# Tuning a nanobody against a methyltransferase domain protein

The target was a methyltransferase domain-containing protein from an Acidobacteriota bacterium, possibly a single domain of it. The site spanned strands and neighbouring loops, mixing arginines and acidic residues with hydrophobic patches.

Target sequence: MLRVTREELLDHDLGTEEEVRASLEDLWRINRRLGGVSSNLKLLERFFAKTGPHAVRVLDVGAGDARLARRLREKLAAQKIRADIVALDRRPSHLGMSVNGDRLPSVAADVFRLPFRNEAFDVVMCNLFFHHFSGETARDLLGRMADAAREAVLVNDLERHWLAYSFIRCARPFARSRITRHDGPASVRQAYTRPELEALVREAGFMLFETMRLSPFRWGLILWKA

Starting nanobody: QVQLQESGGGSVQAGGSLRLSCVASGSLSDYDMLDWYRQAPGKQRELVAGIFGIDRIRYGDFVKGRFTISRDNAKNTVYLQMDSLKPEDTAVYYCAALIIYPNGKVEDYWGHGTQVTVSS

Backbone model:
């Protein structure tokens, strides 16, 4: 299945406020069904297996309304691991849709102009975000995230596979938002395979990394800082 | 405007101790990150210690229990107690403060730095 870049409606905030909110709810349901929390925990488990359990300051890039980040913090706390998470998203409207009373520190910024000093975070992570970028732009993004991280960059995203595409196509009638019905299939067509990802990481100049399968339709990447 | 003033640097023999101070304008509770960084000649700045929010402390890997960060809100001062100093700790030490505003904007402030020199 060839990689095809498609414009996503949510990235351009193309919809009414109600449509955007409904799409963020659809994304949360997709995260749960596709193992978004468990797959990110698996990736973090690999990280802590190598580094030992310790408190971490985390930047979540492309966090949306940060529901996933809040759930990860809760799950890690149950394991007595403190994660101090800052949520980052380009669109202020996405950040403003978070659940009140459990809000993370939130930054509205361009990921190519992160407003942070080098090594401001122990871990920089992103989930279902990296597939939007290709070529030099994707390599540049890895560099930006790596500069902000002291220990590692963690990336969790969809694998481009015809079974994943077929599943998302069959699930379209259950999506509540027209944004999600459009963006779901587009996200799978934009996804990387693991061999493509590994080639891109090496082209970006990173020599200390590992990739893994997190679920049937998700890969994980850890870029290790020296 | 945030102003940060470091003090307490100097020369010490290996195994000695120093206490760095950073006096901030305004209230320390206004800052989301209060960090100490260091830069040795020819190297990049690296994290030494930091406070996130009120009391969430972290240390760089090389610290290994030798340094302690603390704060005194009444004096608007952040401290770095450095014990068991090694020649490898020779660097300029910088105090840094970062504010995350409710609208999602970030401002990042640096002090001028204070020299720490550890002789063999």
């Amino acid at each position: 299945m060839l990689r095809v870049t498609r414009e996503e409606l949510l990235d351009h905030d193309l919809g009414t406020e109600e449509e955007v909110r409904a799409s963020l709810e659809d994304l949360w349901r997709i995260n749960r069904r596709l193992g978004g929390v468990s797959s990110n925990l698996k990736l973090l488990e690999r990280f802590f297996a190598k580094t030992g359990p310790h408190a971490v300051r985390v930047l979540d890039v492309g966090a949306g309304d940060a529901r996933l980040a809040r759930r990860l913090r809760e799950k890690l706390a149950a394991q007595k691991i403190r994660a101090d998470i800052v949520a980052l998203d380009r669109r202020p409207s996405h950040l403003g849709m978070s659940v009140n009373g459990d809000r993370l520190p939130s930054v509205a910024a361009d990921v190519f102009r992160l407003p942070f000093r080098n090594e401001a975070f122990d871990v920089v992570m992103c989930n279902l975000f990296f597939h939007h970028f290709s070529g030099e732009t994707a390599r540049d993004l890895l560099g930006r995230m790596a500069d902000a991280a002291r220990e590692a960059v963690l990336v969790n995203d969809l694998e481009r596979h015809w079974l994943a595409y077929s599943f998302i196509r069959c699930a379209r009638p259950f999506a509540r938002s027209r944004i999600t019905r459009h963006d779901g299939p587009a996200s799978v067509r934009q996804a990387y395979t693991r061999p493509e990802l590994e080639a891109l990481v090496r082209e970006a100049g990173f020599m200390l990394f590992e990739t893994m399968r997190l679920s049937p339709f998700r890969w994980g990447l850890i870029l290790w800082k020296a | 405007q945030v102003q940060l003033q470091e003090s307490g640097g100097g020369s010490v023999q290996a195994g000695g101790s120093l206490r760095l101070s950073c006096v901030a304008s305004g209230s320390l509770s206004d800052y989301d990150m209060l960090d100490w960084y260091r830069q040795a000649p020819g190297k990049q700045r690296e994290l030494v210690a930091g406070i996130f929010g009120i009391d969430r402390i972290r240390y760089g890997d090389f610290v290994k229990g030798r340094f302690t960060i603390s704060r005194d809100n009444a004096k608007n001062t952040v401290y770095l107690q450095m014990d068991s100093l090694k020649p490898e700790d020779t660097a300029v030490y910088y105090c840094a403060a970062l504010i995350i505003y409710p609208n999602g904007k970030v401002e990042d402030y640096w002090g001028h730095g204070t020299q720490v020199t550890v002789s063999s």

Residues are numbered sequentially along each chain, not by an antibody scheme. Nothing was measured experimentally; all structures and binding effects were computational predictions. In each round a script made changes to the best design so far, called the reference.

## 1. F52M and R58Y

In the binder's CDR2, Phe52 lay against target Arg57, Asp84, Val86 and Pro105. Binder Arg58 formed a salt bridge with target Asp122 but sat close to the like charges of Arg57 and Arg150. Together, F52M and R58Y gave a predicted gain and became the reference.

Met52 kept the contacts with Arg57 and Asp84, while Tyr58 lay along target Ala55, Val56 and Arg57 and hydrogen-bonded to Asp84. Binder Tyr37 also gained a hydrogen bond to target Arg117. Reduced charge repulsion may have helped, though neither change was tested alone.

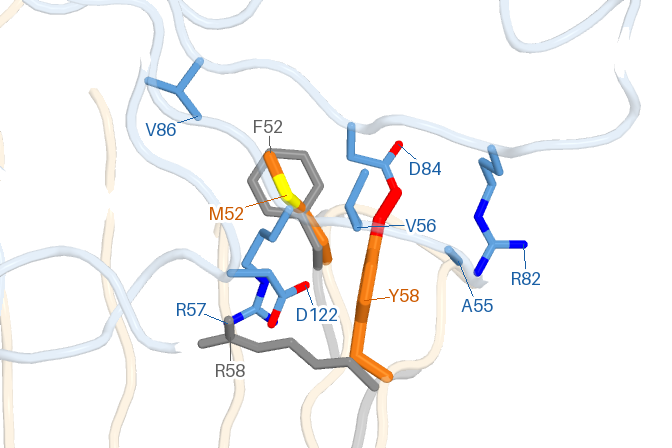
R58Y and F52M, with old side chains gray, new ones orange, and target residues including Arg57, Asp84 and Asp122 blue. These views use one predicted model apiece and draw its polar contacts as dashes; only those that persist from model to model count as bonds in the text.

## 2. M52Q and G104F

Binder Met52 touched target Arg57 and Asp84, and Gly104 in CDR3 shared a backbone hydrogen bond with target Ala108. Replacing them was expected to reduce affinity, so the reference stood.

Gln52 hydrogen-bonded to Arg57. Phe104 kept the backbone bond and spread over target residues including Pro92, Leu95 and Val107, but binder Leu98 lost contact with target Arg117. The added surface may not have paid for disturbing CDR3 or burying a polar amide.

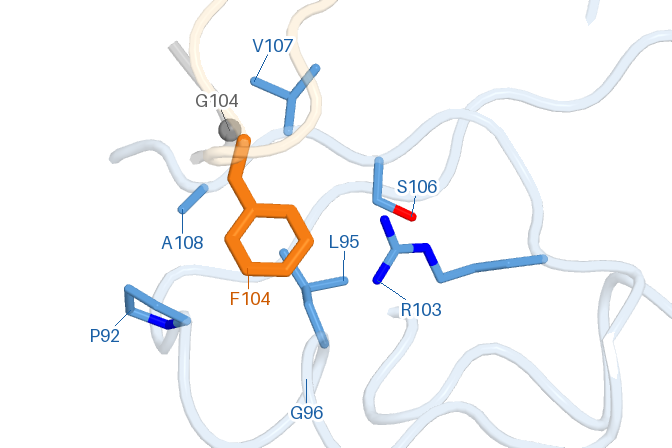
G104F beside target Pro92, Leu95, Val107 and Ala108.

## 3. M33I

Met33 in the binder's CDR1 rested against target Arg57 and Phe121. M33I produced a large predicted loss and was discarded. No reliable complex emerged, so the cause was uncertain; perhaps branched isoleucine fitted less easily than flexible methionine among this reference's side chains.

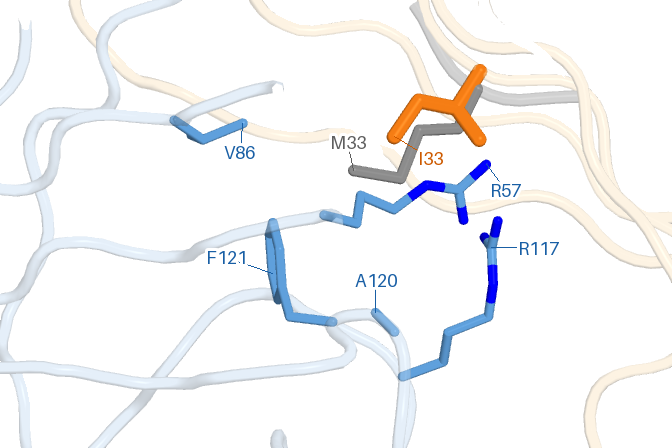
M33I overlaid on the reference pose, near target Arg57 and Phe121.

## 4. G50P and D108G

Binder Gly50 only grazed target Arg57, whereas Asp108 in CDR3 made a salt bridge with target Arg117. The pair of changes was expected to reduce affinity sharply and was dropped. The binder could not be placed with confidence. Removing the carboxylate was a plausible cause, as was proline straining the backbone.

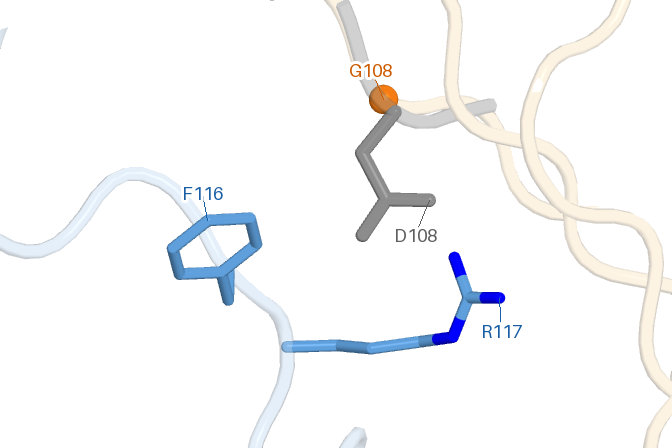
D108G superimposed on the reference pose, with target Phe116 and Arg117.

## 5. R56L and N103D

Binder Arg56 leaned on target Arg82 and paired with Asp84, while binder Asn103 hardly reached target Ala108. A large predicted loss followed, leaving the reference in place. There was no dependable model to inspect. Leucine's inability to bond with Asp84 may have mattered, but the new charge at 103 could also have contributed.

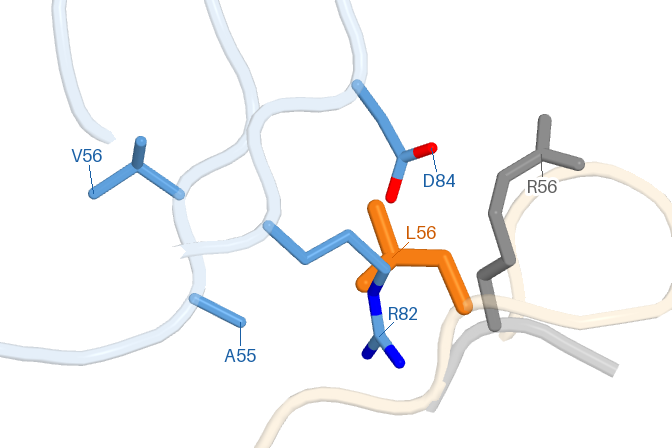
R56L laid onto the reference pose, near target Arg82 and Asp84.

## 6. I51V, Y101I and D108T

Binder Ile51 and Tyr101 made marginal contact with target Arg57 and Ser106, respectively, and Asp108 held its bridge to target Arg117. This combination was set aside with a large predicted loss. Its binding geometry was unresolved. Threonine lacks the charge for that bridge, a likely cost that could not be separated from the other changes.

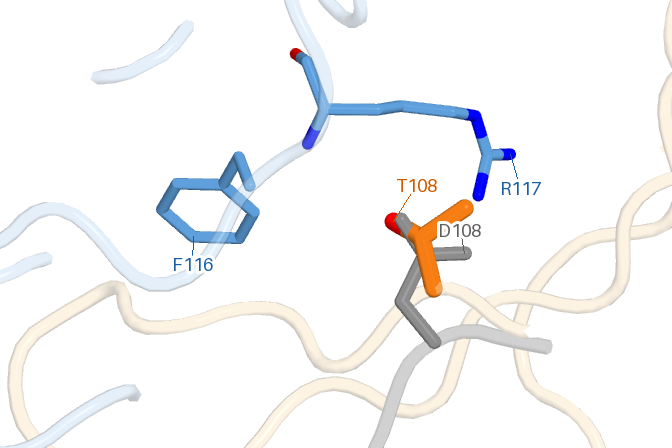
D108T overlaid on the reference pose, beside target Phe116 and Arg117.

## 7. D108E

This change lengthened the binder's acidic partner for target Arg117 by one methylene. It was expected to reduce affinity greatly and was not kept. No convincing pose was found. Since the charge was preserved and nothing else changed, the position probably depended on aspartate's reach and shape.

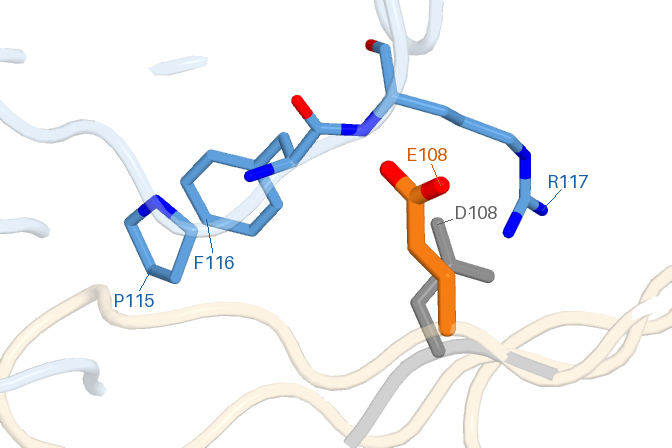
D108E placed on the reference pose, with target Pro115, Phe116 and Arg117.

## 8. D35N and V106I

Binder Asp35 formed salt bridges with both target Arg57 and Arg117, and binder Val106 nestled against target Val107 and Pro115. The predicted loss was large, and the reference stayed. Without a trustworthy complex, either explanation remained open: an amide could not balance the arginines, or isoleucine crowded the hydrophobic patch.

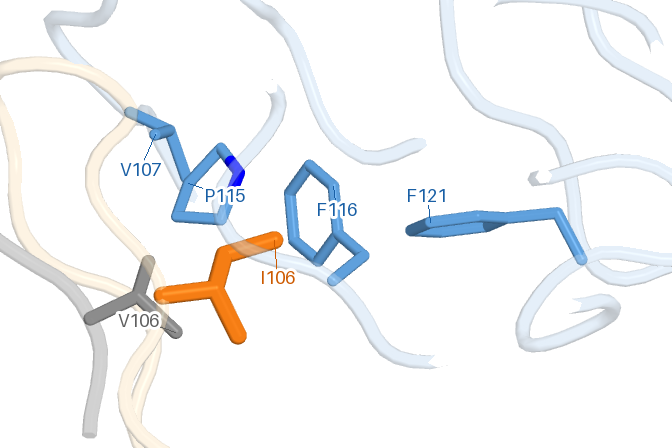
V106I superimposed on the reference pose, near target Val107 and Pro115.

## 9. G104L

Binder Gly104, bonded through its backbone to target Ala108, became leucine. This alone brought a large predicted loss and was discarded. The variant's placement was uncertain. Glycine's backbone freedom may have suited the loop; bulk alone was a poor explanation, since the larger phenylalanine had retained a pose in round 2.

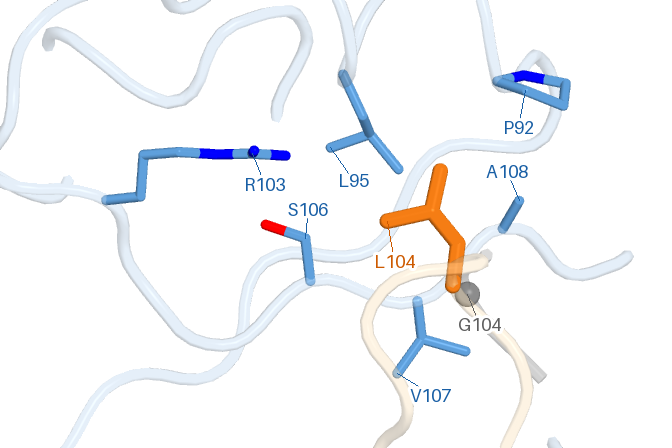
G104L among target Pro92, Leu95, Val107 and Ala108.

## 10. R56H and A97Y

Binder Arg56 contacted target Arg82 and Asp84, and binder Ala97 just brushed target Arg117. The changes were expected to reduce affinity substantially, and neither was retained.

His56 hydrogen-bonded to Asp84, while Tyr97 found no lasting target contact. Binder Tyr58 traded its hydrogen bond to Asp84 for one to Arg57 and left target Ala55 and Val56. That rearrangement, or the bulk at 97, may have outweighed new contacts elsewhere, including a bridge from binder Asp55 to Arg82.

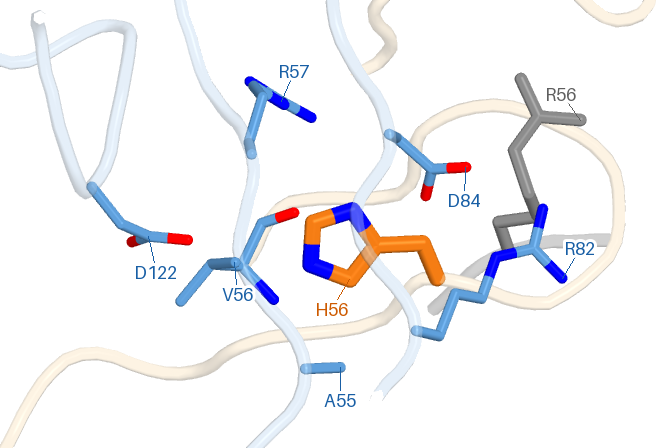
R56H with target Ala55, Val56, Arg57, Arg82 and Asp84.

## 11. N103S and D108A

Binder Asn103 lay at the edge of contact with target Ala108, and binder Asp108 paired with target Arg117. The result was a large predicted loss, so the reference held. No reliable binding mode appeared. Every replacement of Asp108 had fared badly, making D108A the likelier cause, although N103S was not tested separately.

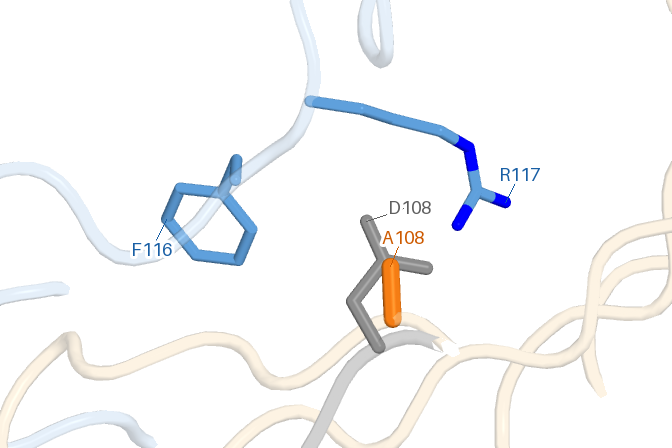
D108A laid onto the reference pose, beside target Phe116 and Arg117.

## 12. R56N

Binder Arg56, salt-bridged to target Asp84 and lying against Arg82, became a shorter, neutral asparagine. The change was expected to enhance affinity and gave the new reference.

Asn56 hydrogen-bonded to both Arg82 and Asp84. An amide can donate and accept hydrogen bonds, so it probably suited this oppositely charged pair without placing a positive charge beside Arg82.

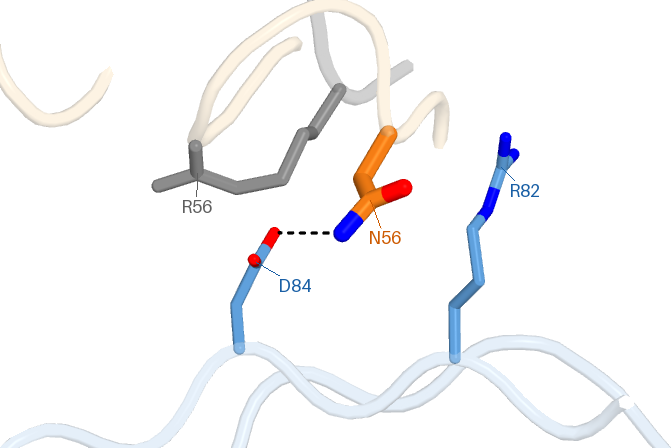
R56N next to target Arg82 and Asp84.

## 13. G50D and N56S

Binder Gly50 scarcely touched target Arg57, while Asn56 bonded to target Arg82 and Asp84. Changing both gave a large predicted loss, and the round 12 design remained the reference. The complex could not be modelled confidently. Aspartate may have lacked room at 50 despite the nearby arginine, or serine may have been too short to reach both partners.

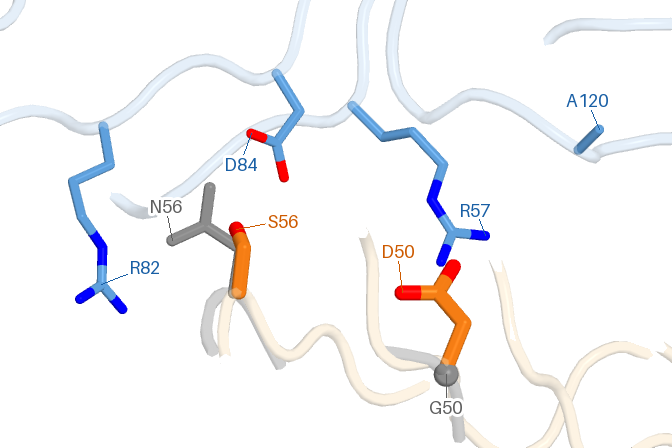
N56S and G50D overlaid on the reference pose, with target Arg57, Arg82 and Asp84.

## 14. Y31S, M33I and Y58R

Binder Tyr31 had no persistent target contact, and Met33 touched target Arg57 and Phe121. Tyr58, here reverting to arginine, lay along target Ala55 to Arg57 and bonded to Asp84. The trio yielded a predicted gain and became the reference.

Ser31 met target Pro105, and Ile33 kept methionine's partners. Arg58 regained its bridge to target Asp122 and bonded to the Glu119 backbone, though it was again near Arg57 and Arg150. Binder Asp55 paired with target Arg82, and binder Asn56 bonded to the backbone of target Val56.

M33I alone had brought a large predicted loss, so its effect apparently depended on the residues at 31 or 58. Arg58's polar bonds may likewise have offset its repulsion in this setting. No single change could take the credit.

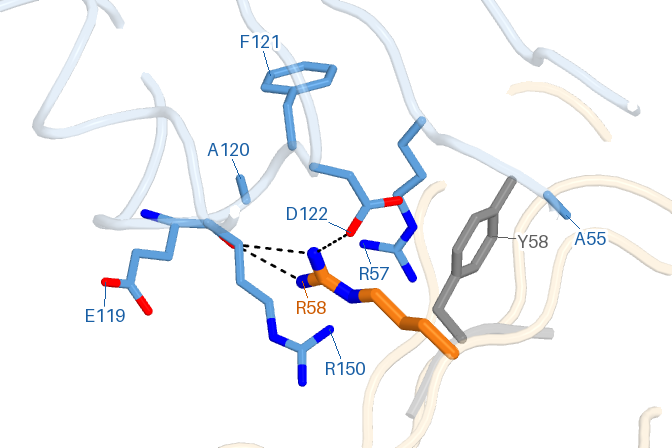
Y58R among target Arg57, Glu119, Asp122 and Arg150.

## 15. S31R, N56S and P102D

Binder Ser31 touched target Pro105, Asn56 bonded to target Val56 and Asp84, and Pro102 had no stable partner. These changes were expected to reduce affinity and were not adopted.

Arg31 and Asp102 only grazed target Pro105 and Arg103, respectively. Ser56 kept the Asp84 bond but lost Ala55, Val56 and Arg82. Binder Arg58 and Tyr59 also lost hydrogen bonds to the target, suggesting a general loosening around CDR2.

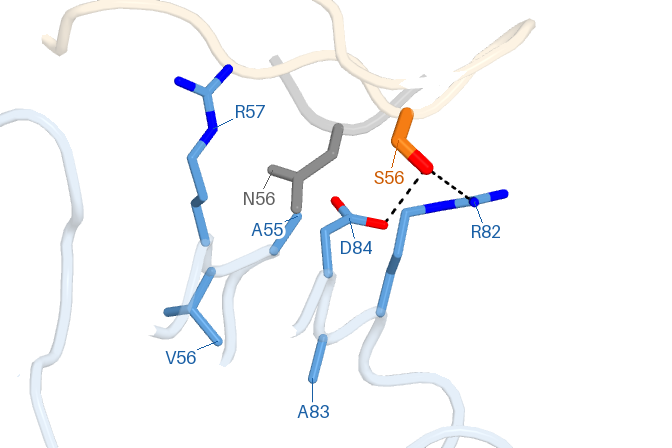
N56S near target Ala55, Val56, Arg82 and Asp84.

## What this target wants from a binder

The best design came from round 14. It carried Y31S, M33I, F52M and R56N, with a confidently modelled interface and a large predicted gain over the start.

Final sequence: QVQLQESGGGSVQAGGSLRLSCVASGSLSDSDILDWYRQAPGKQRELVAGIMGIDNIRYGDFVKGRFTISRDNAKNTVYLQMDSLKPEDTAVYYCAALIIYPNGKVEDYWGHGTQVTVSS

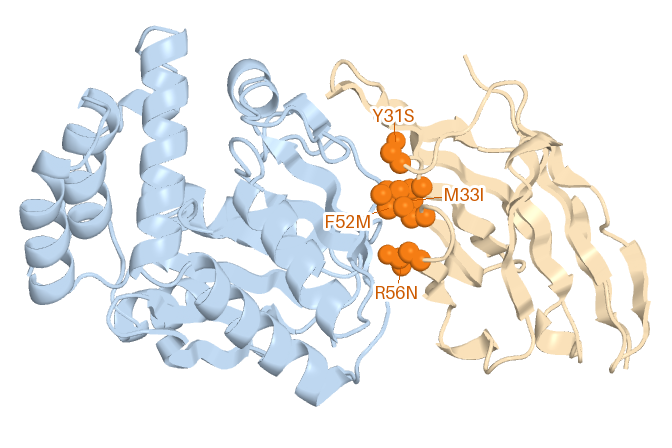
The final complex, with the target pale blue, the binder pale orange, and side chains differing from the start as orange spheres.

The predictions favored acidic binder residues facing the target's arginines: Asp35 with Arg57 and Arg117, Asp55 with Arg82, Asp61 with Arg150, and Asp108 with Arg117. The evidence was strongest at 108, where even glutamate could not substitute. Binder Tyr37, Leu98 and Trp110 surrounded Arg117, while Ile100 and Val106 covered hydrophobic patches around target Val86 and Val107.

They also favored asparagine's neutral amide at binder position 56 and glycine at 104. Methionine served at 52, while the choice of methionine or isoleucine at 33, and tyrosine or arginine at 58, appeared to depend on context.

The predictions argued against replacing Asp108 or putting a large hydrophobic residue at 104. Replacing Gly50, neutralizing Asp35 and shortening Asn56 to serine also looked unfavorable, though each was tried only alongside other changes.